# Shaping a minibinder against a Virgibacillus glutaredoxin family protein

The target is a glutaredoxin family protein from Virgibacillus. The site consists of a phenylalanine-bearing loop, the helix before it, and neighbouring strands and loops.

Target sequence: MNERNVIVYVSDDCSQCDKLLAHLNTLNVNFQTKNVSENHEYMEQLQEKGVFGTPVTFVDDQMVLGLQKNKINRILSAGNQGSTFFSSEYGSY

Starting minibinder, 63 residues: SMNPWAEAFLREFVRRNPGASEAETLAAFLREIQRRQPEIAPENFSRPGYDFILREIRRIRAQ

Backbone model:
Amino acid sequence: MNERNVIVYVSDDCSQCDKLLAHLNTLNVNFQTKNVSENHEYMEQLQEKGVFGTPVTFVDDQMVLGLQKNKINRILSAGNQGSTFFSSEYGSY
Amino acid sequence: SMNPWAEAFLREFVRRNPGASEAETLAAFLREIQRRQPEIAPENFSRPGYDFILREIRRIRAQ
């Protein structure tokens, strides 16, 4: 499996965040968790991108708002077919 | 710094509602977030995010 950069922003007391993390654990993918309740810089990163809540998942250059399990699955499956050596980071508006 | 769409919304709201309190402005912004980002449930709005939003509201109102 090609290496993917998966980053998930979460917060304390967030039921959708818990469900999202559980889903990612079932997919057997490596991911980093950034808890905005523990570090304000993480929340500032999201707000600069125009996002004012959690959870938010980044798979390489793609951002997925909220608990969208099927969209995450599709993005991860598409990348497994033949990844590029580079990806562009982009934000949703 | 605040994202351009958020800053634009807050500046327009303050311009149109000069008598609105900080709380009224925050409530309006939270409704706009829910409208723009329905994938994120309202209970998932981060508490540290409210503090940042309030500071930006105060900055815009002072201008």

All structures and changes in binding here are computed, not measured.

At the start, binder W5, A6, F29, I33 and I53 surround target F52, while binder Q37, E39 and I40 rest against target L65. Each step mutates the current lead, the best binder so far.

## Around the target helix and its adjoining loop

Step 1 tries M2->F, which is about inconsequential for predicted binding. The binder's loop methionine has no stable partner, whereas phenylalanine reaches target F52. Meanwhile, binder N44 loses a hydrogen bond to the target T54 backbone, possibly offsetting the gain. M2 stays.

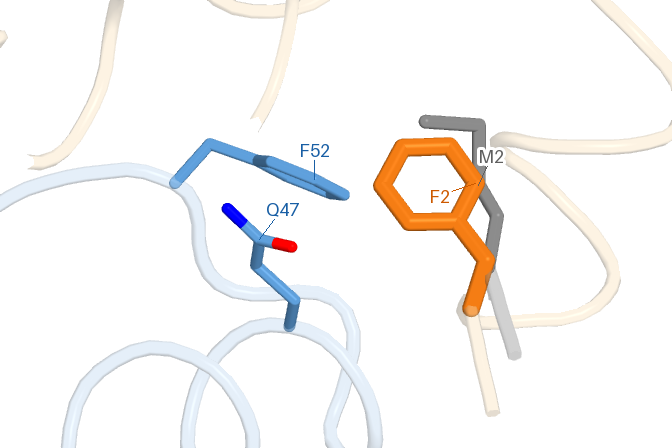
Binder M2->F beside target Q47 and F52, with the old side chain gray, the new one orange and target residues blue. In every panel, a dashed line is a polar contact in that particular model; some don't hold up in repeat predictions, and the text doesn't count them.

In step 2, the outcome of F52->S in the binder's third helix is a predicted gain in binding. Phenylalanine lies against target Q47, and serine only grazes it, so the contacts do not explain the gain. A small polar group may simply suit that polar neighbour better. S52 enters the current lead.

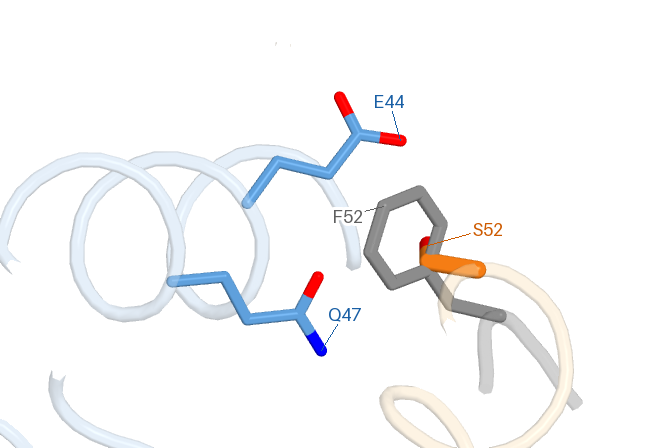
Binder F52->S with target E44 and Q47.

Step 3 combines N3->H, I33->S, A41->Q and P48->A, and prediction places it below the current lead. Loop residue H3 lacks asparagine's hydrogen bonds to the backbone of target Q47 and E48. In helix 2, S33 gives up most of isoleucine's hydrophobic contact with target F52. Binder Q41 stays peripheral and A48 still meets target H40, making the first two mutations likelier causes.

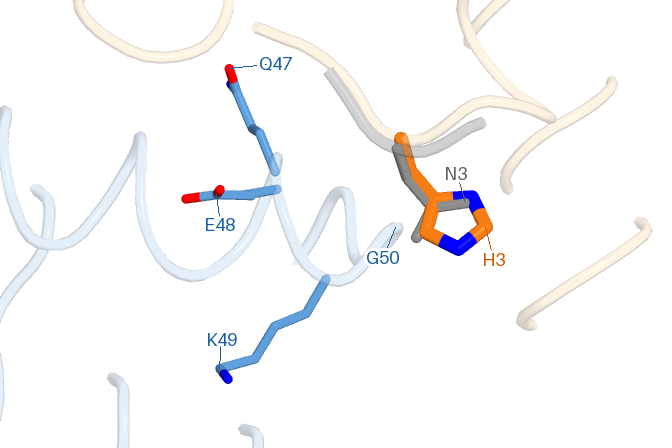
Binder N3->H with target Q47, E48, K49 and G50.

Step 4 alters the binder by N3->D, A8->R, G49->M and S52->A, loosening its modelled grip. D3 keeps the backbone bond to target Q47 but loses the one to target E48, whose charge may also repel it. M49 trades a hydrogen bond to target Q47 for packing against target M43 and F52. Binder R8 and A52 make little or no contact. All four are dropped.

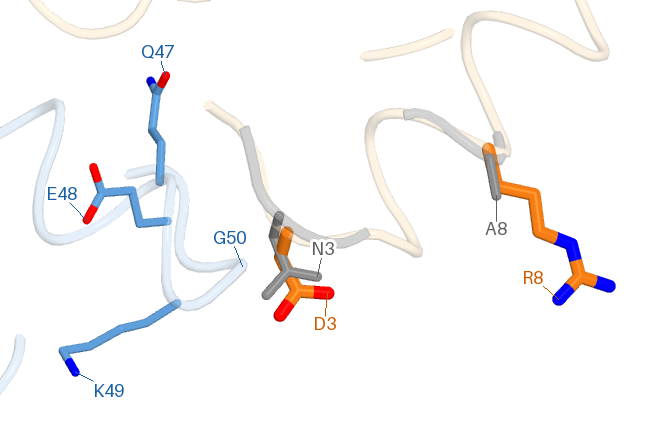
Binder N3->D and A8->R with target Q47, E48, K49 and G50.

## The central phenylalanine and its flanks

Under F29->W and P48->L in step 5, predicted binding is much worse. W29 in helix 2 still meets target F52, but L48 in helix 3 only brushes target H40, where proline sat closely. Binder M2 also loses the contact it has with target F52 in the current lead. Crowding by tryptophan or loss of proline's rigidity could be responsible.

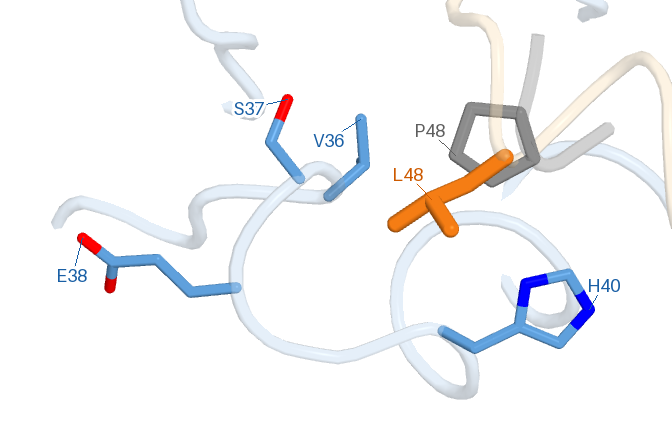
Binder P48->L with target V36, S37, E38 and H40.

Step 6 brings S1->E, F29->Y, E39->M and A41->L, together strongly detrimental to predicted binding. Beforehand, F29 touches target F52 and E39 touches target L65, while the other two are marginal. The mutant cannot be placed reliably on the target, so its contacts offer no explanation.

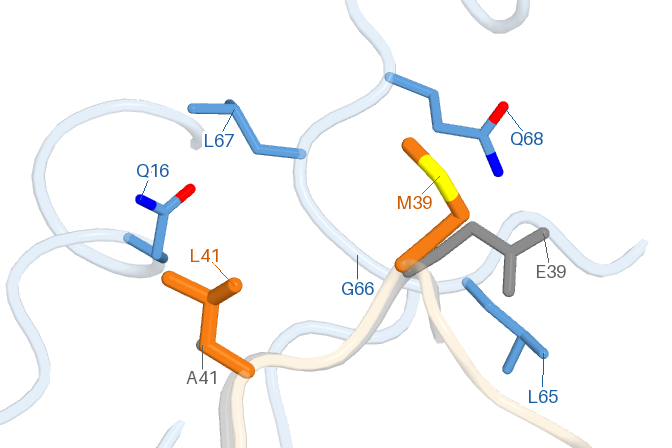
Binder E39->M and A41->L with target Q16, L65 and Q68.

In step 7, N3->G, F45->I, S46->V and G49->M prove beneficial for predicted binding. M49 in helix 3 replaces glycine's hydrogen bond to target Q47 with a flexible, nonpolar side chain across target M43, F52 and G53. In the binder's loops, G3 sheds asparagine's hydrogen bonds, V46 gives up serine's contact with target M43, and I45 stays marginal. Methionine's packing plausibly helps, but it also appears in step 4's losing set, so credit belongs to the group. All four carry forward.

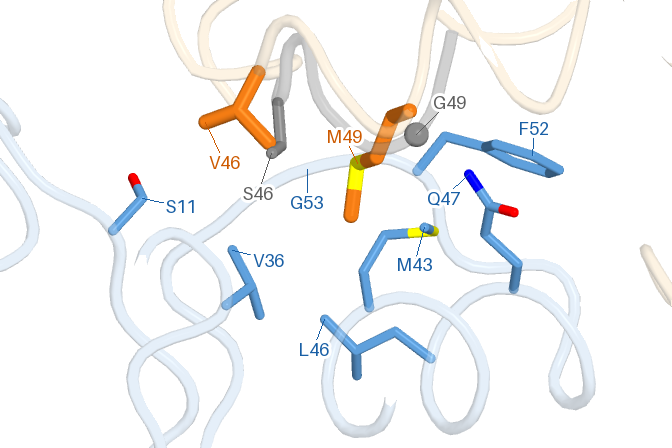
Binder G49->M and S46->V with target S11, V36, M43, F52 and G53.

## Along the backbone of the target loop

The outcome of step 8, W5->I with I40->Y, is a large predicted loss of binding. Loop residue Y40 extends isoleucine's packing and adds hydrogen bonds to the backbone of target G53, P55 and G66. However, I5 in helix 1 loses tryptophan's hydrogen bond to target G50 and its packing against target F52. Binder N44 also loses contacts with target T54. Either the missing indole outweighs the new bonds, or tyrosine may itself disturb the fit.

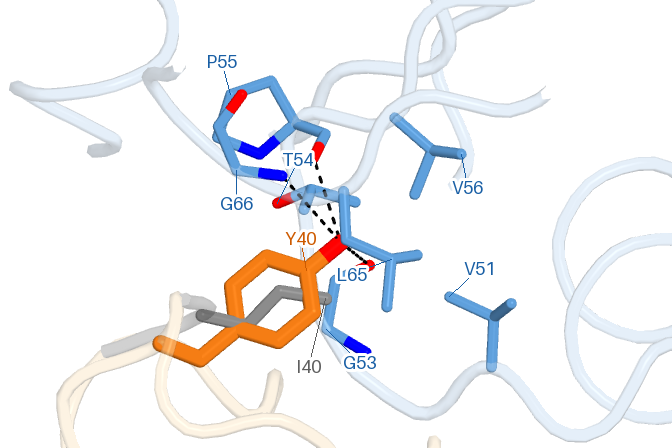
Binder I40->Y with target G53, T54, P55, L65 and G66.

Step 9 tests G3->D alone, and prediction ranks it below the current lead. Glycine only skims the target, while aspartate makes a backbone hydrogen bond with target Q47 and touches target K49 and G50. More contact is therefore no guarantee. The cost may come from a negative charge near target E48, or from losing glycine's flexibility.

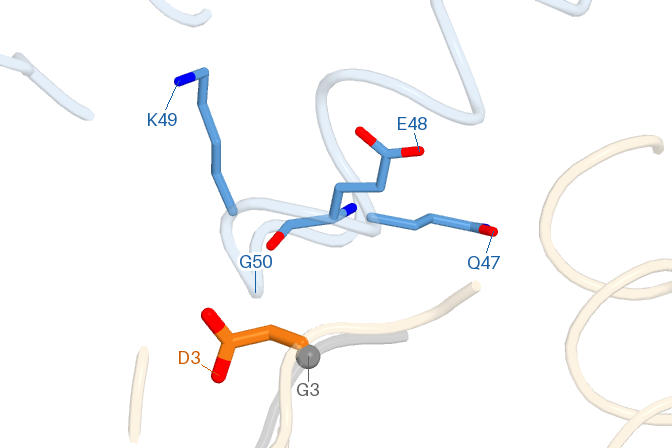
Binder G3->D with target Q47, E48, K49 and G50.

Step 10 changes the binder by M49->V, and its predicted grip loosens sharply. Valine still touches target M43 and F52 but no longer reaches target G53. Being short and branched near the backbone, it probably fills this space less well, and it is also less comfortable in a helix.

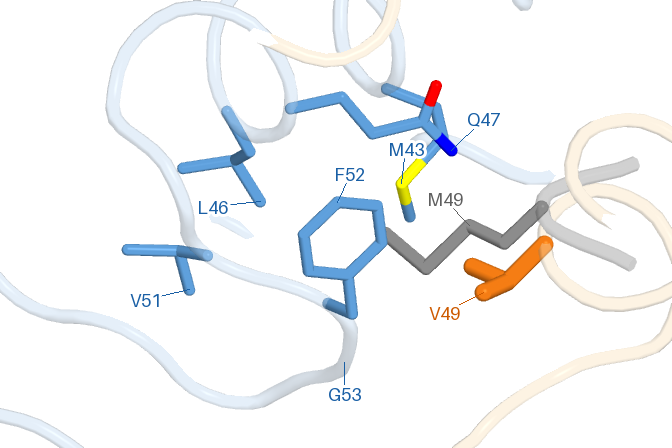
Binder M49->V with target M43, F52 and G53.

## From rim to rim

Under step 11's S1->N, G3->L, F29->Y and V46->I, computed binding is far worse. Of the original residues, only F29 has a substantial contact, with target F52. No dependable complex emerges, leaving the cause open. Step 6 shares Y29, which hints that a hydroxyl is unwelcome in this nonpolar cluster.

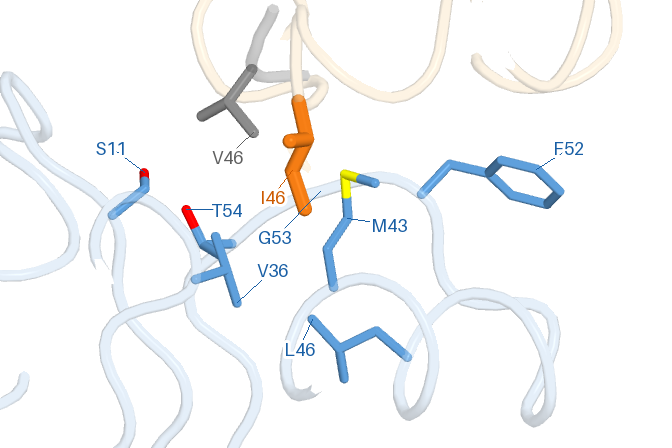
Binder V46->I with target S11, V36 and M43.

Step 12 makes I33->L, E39->D, I40->N and P48->F, a set highly detrimental to predicted binding. L33 keeps contact with target F52, D39 adds a hydrogen bond to target Q68, and F48 spreads over target V36, S37, H40 and M43. Against that, polar N40 loses isoleucine's contact with target L65, and binder Q37 loses its bond to the target F52 backbone. These losses may matter more than the additions.

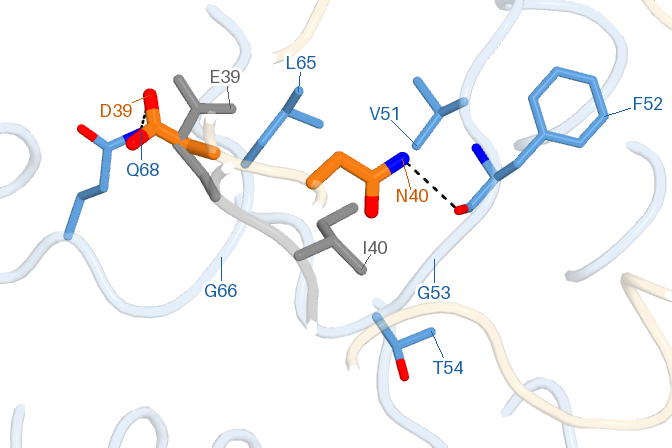
Binder I40->N and E39->D with target G53, L65 and Q68.

In step 13, M2->F with Q34->A is beneficial for modelled binding. F2 keeps methionine's contact with target F52 and also covers target Q47. Position 34 in helix 2 has no lasting target contact either way, though alanine could stabilize the helix. Since M2->F is about neutral in step 1, the gain may reflect A34 or the changed surroundings. Both join the current lead.

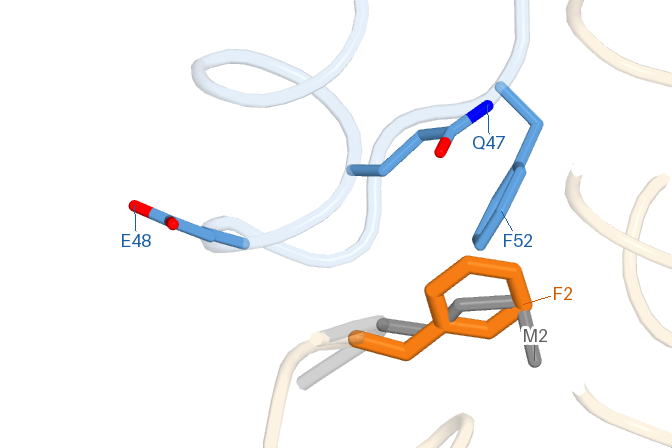
Binder M2->F with target Q47, E48 and F52.

## The aromatic cluster and nearby hydrogen bonds

For step 14, the outcome of F29->W, Q37->S, E39->M and A41->Q is a steep loss of predicted binding. Loop residue Q37 bonds to the target F52 backbone and lies against target L65. Serine, apparently too short, loses the bond and most of the packing. M39 also leaves target L65, while W29 retains target F52 and Q41 gains packing with target Q16. No single cause is isolated.

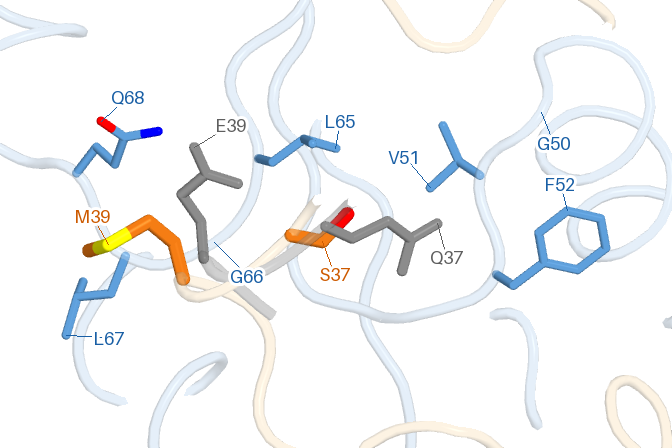
Binder E39->M and Q37->S with target F52, L65 and Q68.

Step 15 pairs F2->P with A6->L, and prediction puts it far below the current lead. Proline gives up the ring's contacts with target Q47 and F52. L6 in helix 1 still touches target F52, but may crowd a spot where alanine fits.

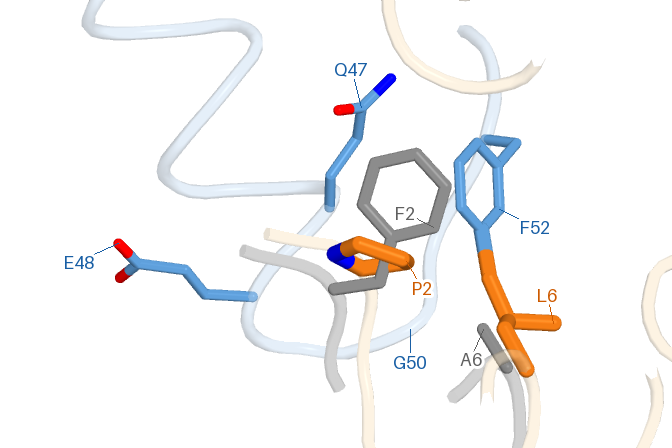
Binder F2->P and A6->L with target Q47, E48, G50 and F52.

Step 16 alters the binder by S1->P, A6->R, F29->W and N44->H, greatly loosening its expected grip. In the current lead, A6 and F29 flank target F52, and loop residue N44 hydrogen-bonds to target Q16 and T54. The mutant's placement is too uncertain to read, so a charge in the cluster and broken hydrogen bonds are only candidate explanations.

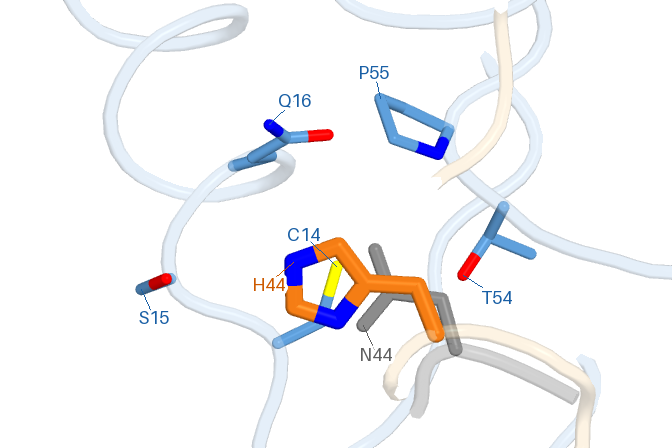
Binder N44->H with target C14, Q16 and T54.

## What this target wants

The best design comes from step 13 and is predicted to bind far better than the start, with a confidently modelled interface. It carries M2->F, N3->G, Q34->A, F45->I, S46->V, G49->M and F52->S.

Final sequence: SFGPWAEAFLREFVRRNPGASEAETLAAFLREIARRQPEIAPENIVRPMYDSILREIRRIRAQ

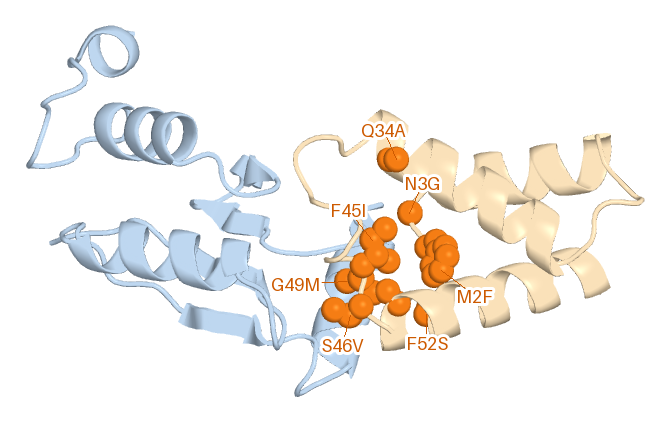
The final complex, with the target pale blue, the binder pale orange and side chains that differ from the start as orange spheres.

The predictions favor a nonpolar enclosure for target F52, built from binder F2, W5, A6, F29, I33, M49 and I53. Around it, binder W5, Q37 and N44 hydrogen-bond to the target backbone, E39 and I40 cover target L65, and P48 meets target H40 and M43.

Single mutations give the clearest preferences on the binder: long, flexible methionine over valine at 49, glycine over aspartate at 3, and small, polar serine over phenylalanine at 52, which in the final model hydrogen-bonds to target Q47.

More tentatively, because these changes come only in combinations, the predictions disfavor enlarging binder A6 or F29, shortening W5 or Q37, making I33 or I40 polar, and replacing N44 or P48. They favor preserving the enclosure and its backbone hydrogen bonds over collecting extra contacts at the rim.